# A nanobody against a HicB-like protein

The target is a HicB-like protein from Pasteurellaceae.

Target sequence: MATKQQPNIIYIDHYPAIVSYVPELKMFRGKFLNTTGYCDFIADSVVGLYQEGKISLDEYLADCRENGIVAFEQEKQKTFTLRYDETLSELVTQQAKARGISINHLIIEAIEQHLAQRL

Starting nanobody, numbered sequentially along the chain: EVQLVESGGGLVQPGGSLRLSCAASGFTRPPFRRAWFRQAPGKEREFVAESILFREPSYGASVVGRFTMSRDDSKNTVYLQMNSLRAEDTAVYYCAASRHSFRPSKYYYWGQGTLVTVSS

In silico complex, binder last:
Amino acid sequence: MATKQQPNIIYIDHYPAIVSYVPELKMFRGKFLNTTGYCDFIADSVVGLYQEGKISLDEYLADCRENGIVAFEQEKQKTFTLRYDETLSELVTQQAKARGISINHLIIEAIEQHLAQRL
Amino acid sequence: EVQLVESGGGLVQPGGSLRLSCAASGFTRPPFRRAWFRQAPGKEREFVAESILFREPSYGASVVGRFTMSRDDSKNTVYLQMNSLRAEDTAVYYCAASRHSFRPSKYYYWGQGTLVTVSS
């Protein structure tokens, strides 16, 4: 039975961190997402990842507070031009209007739903 | 207990080369940051180089292009290859380490230093 490739994200105090295995160290690396500085941790077990991640996060946040540094990047948005035909444009516009949201919001929601289904 | 031990210092002529080593012990896992600093007599401590796990090394402006830092995590040791040495490179070289990937100086552990003298 084939196993699907899935992102390895854990949450520590509601902050997401991506986890990967590091073969040369025989350990796991965690990296908190969207930080302005580096906030990484390393452990040899899943329990250790949560423990080390909590320590790293708390000390990172404390250091940011002490030095007046914003701990996470703000409003980091990506922009690209999406092209689609008139028929799809009408459907997208109609659905966004019916739900009281922007076209941009609808597209983001659809992307997020698609990615969540591939867990 | 955490210990950092530098070695490889000595007397070298201008234009020469030296390789410094810093062995770390007492860490339960590889420290994220390994760094070299130096201090010449009567001067402030100066950043030389750093290596952060999973990141590219960085160098101080005065040494970039001449010094190269490397790691051997199996020996818990870092190296500083110093080429094209100048009299201005004369200093005590200290290695430092931190458990954390972020850069708060309060978390650094320091070695005792090794003297490098560049002189004719």

All structures and binding changes described here are computational predictions rather than experimental observations.

## CDR3 and the target helix

The first mutant carries F102Y, and predicted binding is reduced. In the starting design, F102 of the binder's CDR3 rests against target helix residues E59, Y60 and D63. Tyrosine keeps E59 and D63 but loses Y60, while binder P30 picks up target M27. The added hydroxyl may make the ring harder to seat here. The start remains the best design so far.

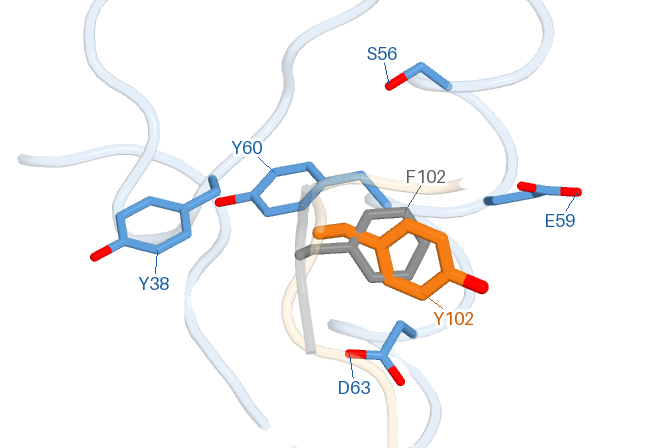
F102Y near target E59, Y60 and D63, with the old side chain in gray, the new one in orange and target residues in blue. The close-ups each come from a single predicted structure, whose polar contacts are dashed; the text follows the consensus of the predictions, so the two can differ.

Combining F102I with Y107W, both in CDR3, is predicted to weaken binding greatly. Binder Y107 has no stable contact with the target to begin with, whereas F102 lies on the helix. The mutant cannot be placed reliably on the target, and this pair alone does not reveal which change is responsible.

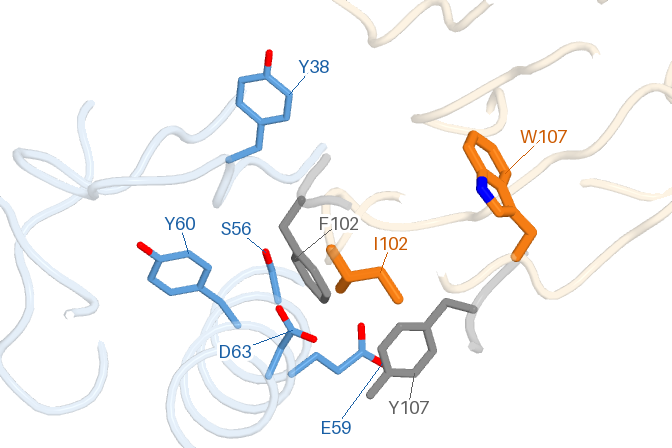
F102I and Y107W, with target Y38, S56, E59, Y60 and D63.

With F102I alone, predicted affinity again falls sharply and the binding arrangement is uncertain. The tryptophan is therefore not needed for a large loss. Isoleucine is hydrophobic like phenylalanine, but its branched shape probably cannot replace a flat ring against target E59, Y60 and D63.

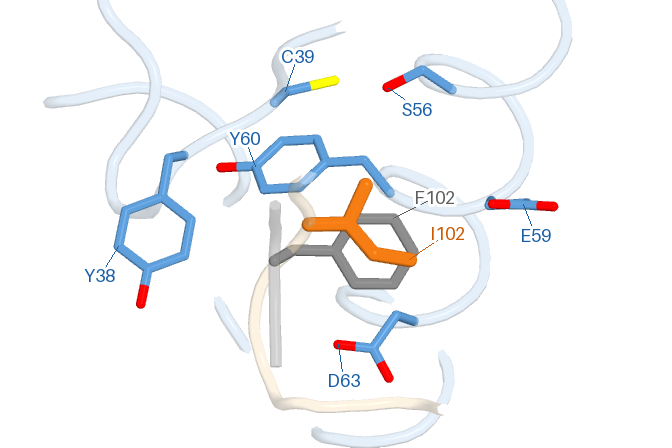
F102I among target Y38, E59, Y60 and D63.

## The three CDRs across the target's strands and helix

R29S, in CDR1, is predicted to destabilize the complex. Binder R29 lies against target M27, I42 and E52 and forms a salt bridge with E52. Serine has neither the reach nor the charge for that role, a plausible cause of the loss, although the mutant yields no dependable structure.

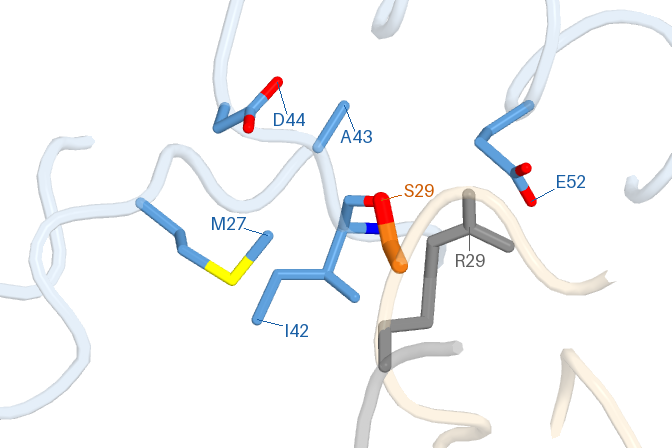
R29S near target M27, I42 and E52.

P104K, in CDR3, leaves predicted binding essentially unchanged. The proline makes no lasting target contact. Lysine reaches target loop residue I69, and neighboring binder R103 comes to rest on target Y38. Added contacts do not necessarily bring a gain, and the change is not kept.

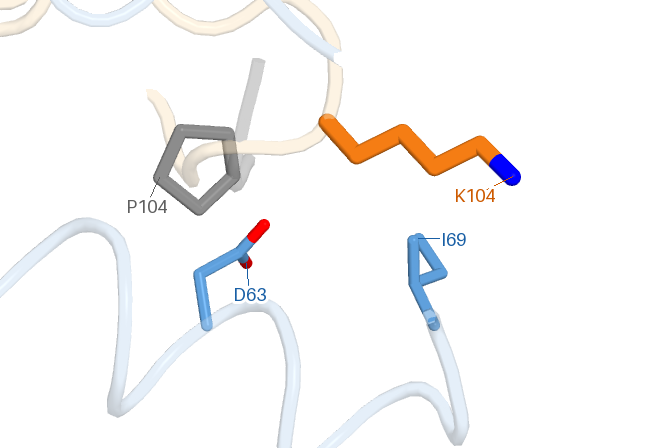
P104K with target D63 and I69.

Predicted affinity falls steeply with R55S, in CDR2. Binder R55 leans on target Y38 and forms a salt bridge with D40 on a target strand, despite lying near the positive charges of target R29 and K31. The serine mutant has no trustworthy binding geometry. The arginine's favorable contacts appear to outweigh any repulsion.

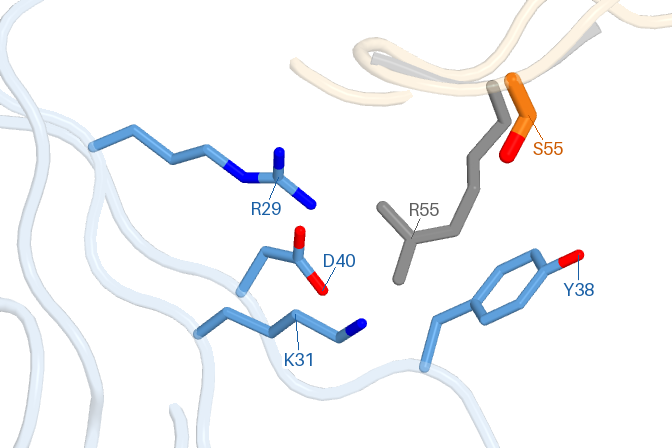
R55S laid onto the earlier design's pose, with target R29, K31, Y38 and D40.

The mutant with R29K and R55G is far inferior by the score, and its position on the target is unresolved. Lysine preserves the charge that binder R29 offers target E52, but glycine removes the side chain that meets target Y38 and D40. The change at 55 could be enough to explain the result, though the two effects are not separated.

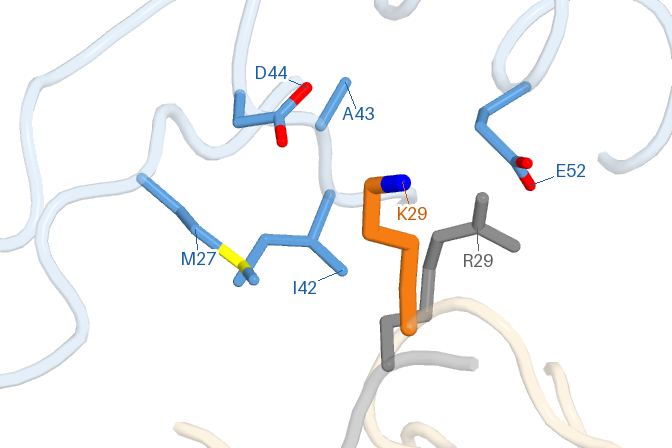
R29K near target M27, I42 and E52.

For S101V, in CDR3, predicted binding is greatly reduced. Binder S101 nestles against target D40 and hydrogen-bonds to the backbone of Y38 and D40. Valine has no hydroxyl and adds a branch in what looks like a tight polar site. Either could be the problem, since the mutant gives no reliable structure to inspect.

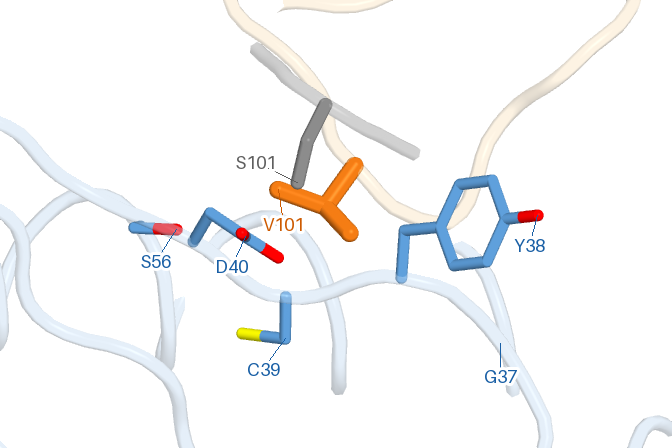
S101V laid onto the earlier design's pose, with target Y38, C39 and D40.

Together, F102Y and P104G are predicted to weaken binding. This time binder Y102 keeps target Y60 and D63 but loses E59, so again it covers less of the helix than phenylalanine. Glycine at 104, like proline, makes no persistent contact. The result resembles F102Y alone, with no sign that a more flexible loop compensates.

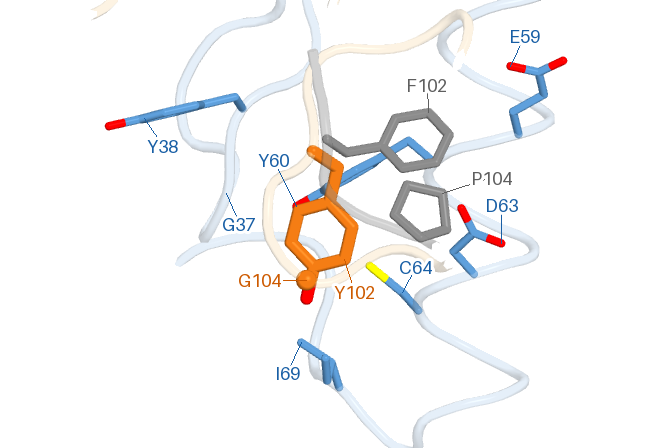
F102Y and P104G, with target E59, Y60, D63 and I69.

R55M is predicted to destabilize the complex severely, leaving its geometry in doubt. Methionine offers a long, flexible side chain that might lie on target Y38, but it cannot form a salt bridge with D40. Length and hydrophobic surface seem insufficient at this CDR2 position.

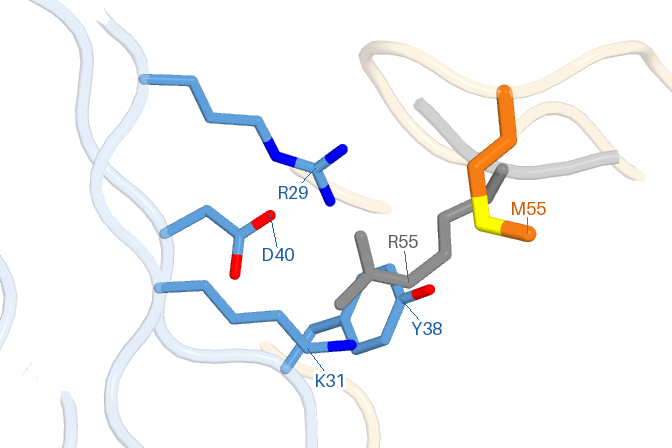
R55M among target R29, K31, Y38 and D40.

When R29K is paired with F54I, predicted affinity falls a long way. Binder F54, in CDR2, covers a largely hydrophobic patch made of target V22, L25, I42 and the side chain of target R29. Isoleucine may cover it less well, and lysine at binder position 29 may pair differently with target E52. Without a credible structure or either single mutant, neither change can be singled out.

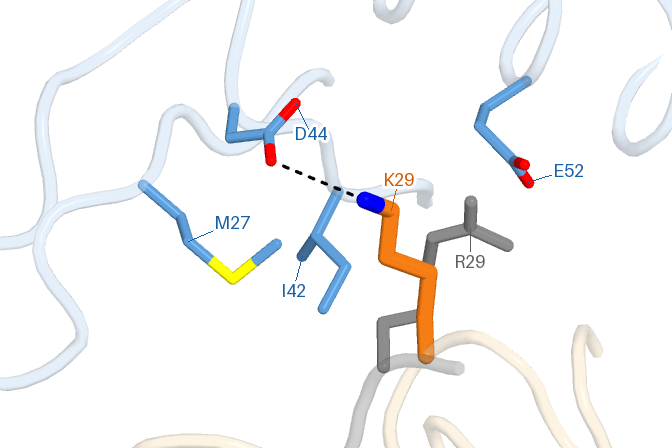
R29K with target M27, I42 and E52.

R55Q also leaves predicted binding much reduced, with no well-defined placement on the target. Glutamine can donate hydrogen bonds, but it is shorter than arginine and neutral. Serine, methionine and glutamine all lack the positive charge, which suggests that the salt bridge to target D40 matters. The start is still the best design so far.

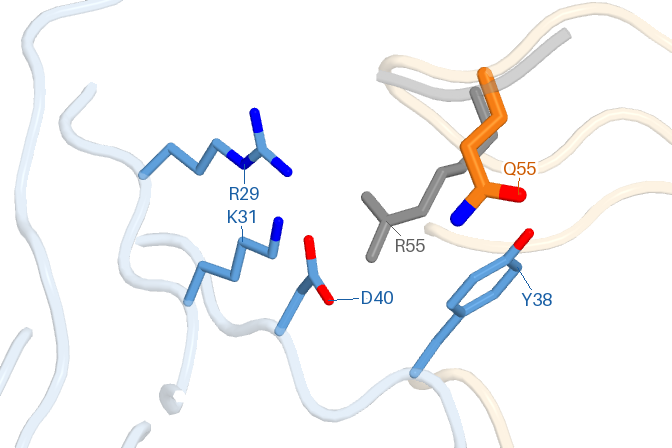
R55Q laid onto the earlier design's pose, with target R29, K31, Y38 and D40.

## CDR1 beside target Y38

The R33T mutant is inferior by the score. Binder R33 only grazes target Y38, and threonine makes no consistent contact, but the differences spread further. Binder R29 loses its contact with target I42, binder S101 loses its hydrogen bond to the backbone of target D40, and binder H100 gains a contact with target S56. R33 may help position the loops around it.

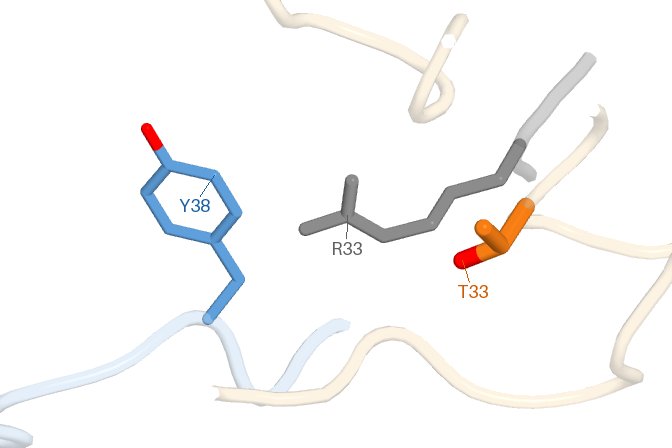
R33T beside target Y38.

R33P is likewise predicted to weaken binding, and the modelled arrangement is unreliable. The faint contact of arginine with target Y38 explains little. Proline restricts the backbone, but threonine also fares worse, so the simpler inference is that the arginine side chain has a supporting role.

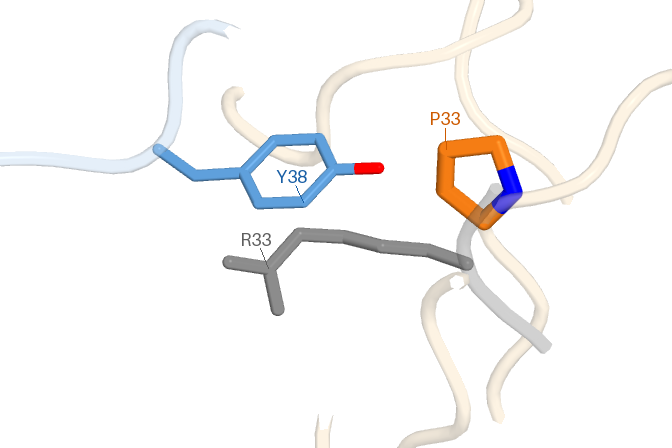
R33P next to target Y38.

## CDR3 along target E59 and D63

With H100R and F102H together, predicted binding is improved. Binder H100 touches target E59 and hydrogen-bonds to it. The longer, positively charged arginine forms salt bridges with both E52 and E59 and rests on I55. Histidine at 102 preserves the ring's contacts with target E59, Y60 and D63, and binder P30 gains target M27. A positive charge and a compact polar ring plausibly suit this acidic helix, though neither change is tested alone. This mutant becomes the best design so far.

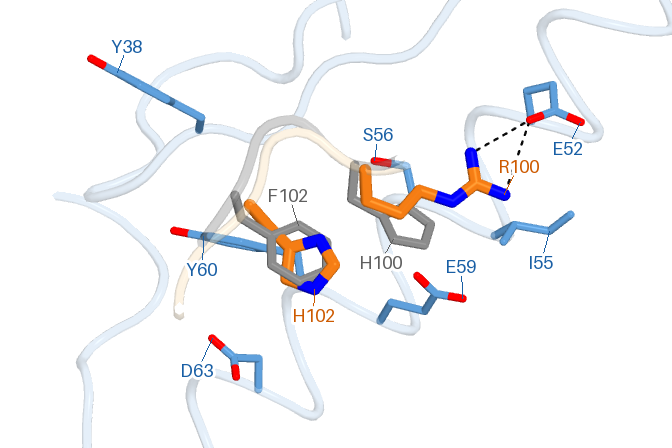
H100R and F102H, with target E52, I55, E59, Y60 and D63.

Adding P104S is predicted to strengthen binding further. Where proline has no steady partner, serine hydrogen-bonds to target D63, although binder R100 loses its contact with target I55. A short polar side chain seems well matched to the nearby carboxylate. The earlier lysine and glycine form no such bond, but they were tried with different neighbors in the loop. P104S joins the best design so far.

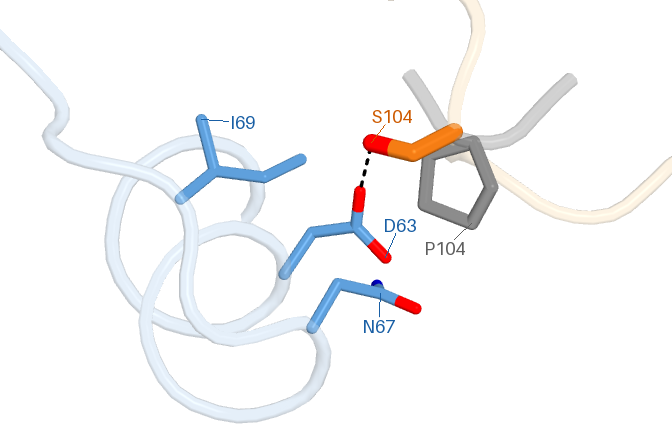
P104S near target D63, N67 and I69.

Predicted affinity rises again when S105I is added. Binder S105 only brushes target D63, whereas isoleucine lies against both E59 and D63, and binder H102 gives up its contact with E59. Acidic side chains have nonpolar carbons as well as charged tips, and isoleucine probably benefits from covering them. The best design so far now includes S105I.

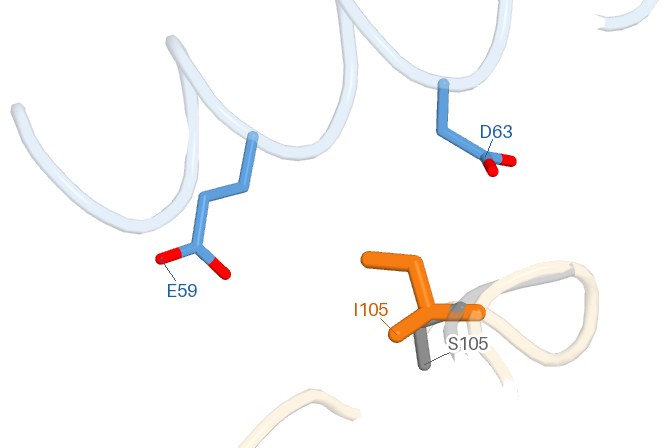
S105I against target E59 and D63.

R100H and H102F restore the starting residues at those positions, and predicted binding is greatly reduced relative to the best design so far. At binder position 100, a salt bridge with target E59 gives way to a hydrogen bond. Binder F102 retains a backbone-to-backbone hydrogen bond with target Y38 and still lies on Y60 and D63, but loses histidine's hydrogen bond to D63. It also regains E59, which binder I105 loses. The polar contacts of R100 and H102 appear valuable, though their separate shares remain unknown. The reversal is not kept.

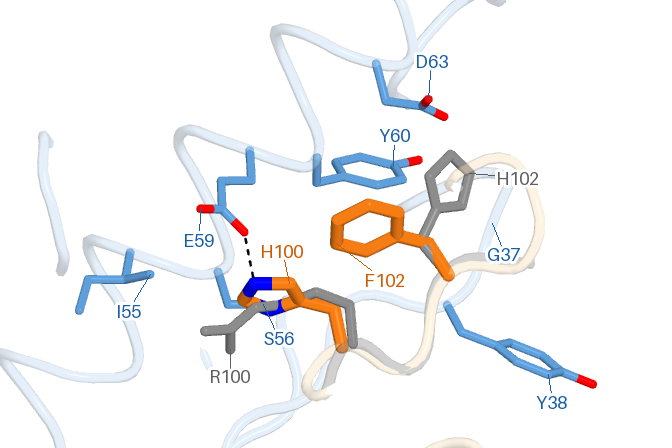
R100H and H102F, with target Y38, E59, Y60 and D63.

## The interface as a whole

The best design overall carries H100R, F102H, P104S and S105I, all in CDR3. It is far superior to the start by the score, and its interface is modelled with confidence.

Final sequence: EVQLVESGGGLVQPGGSLRLSCAASGFTRPPFRRAWFRQAPGKEREFVAESILFREPSYGASVVGRFTMSRDDSKNTVYLQMNSLRAEDTAVYYCAASRRSHRSIKYYYWGQGTLVTVSS

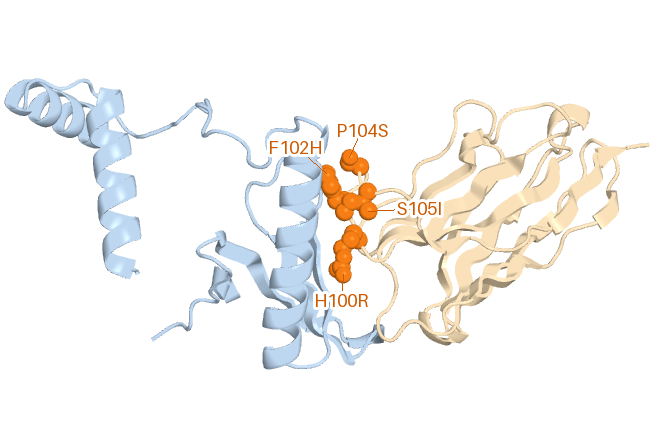
The final complex, with the target in pale blue, the binder in pale orange and side chains that differ from the start as orange spheres.

On the target's strands and the adjoining Y38 loop, the predictions favor keeping the starting residues. Binder R55 supplies a positive charge for target D40 and lies on Y38, while the small, polar S101 hydrogen-bonds to D40. Binder R29 spans target I42 and the helix residue E52, forming a salt bridge with the latter. The rings of binder F32 and F54 cover the surface around target I42, though F32 is never changed and F54 only as part of a pair.

Along the acidic helix, the predictions favor a mix of charge, hydrogen bonding and nonpolar cover. In the final model, binder R100 pairs with target E59, and the compact ring of H102 lies on Y60 and hydrogen-bonds to D63. Binder S104 hydrogen-bonds to target D63 and N67, and I105 covers E59 and D63.

The predictions disfavor neutral replacements for binder R55, serine at 29, valine at 101, and isoleucine or tyrosine at 102. They also argue against threonine or proline in place of binder R33, even though that arginine makes so little direct contact with the target.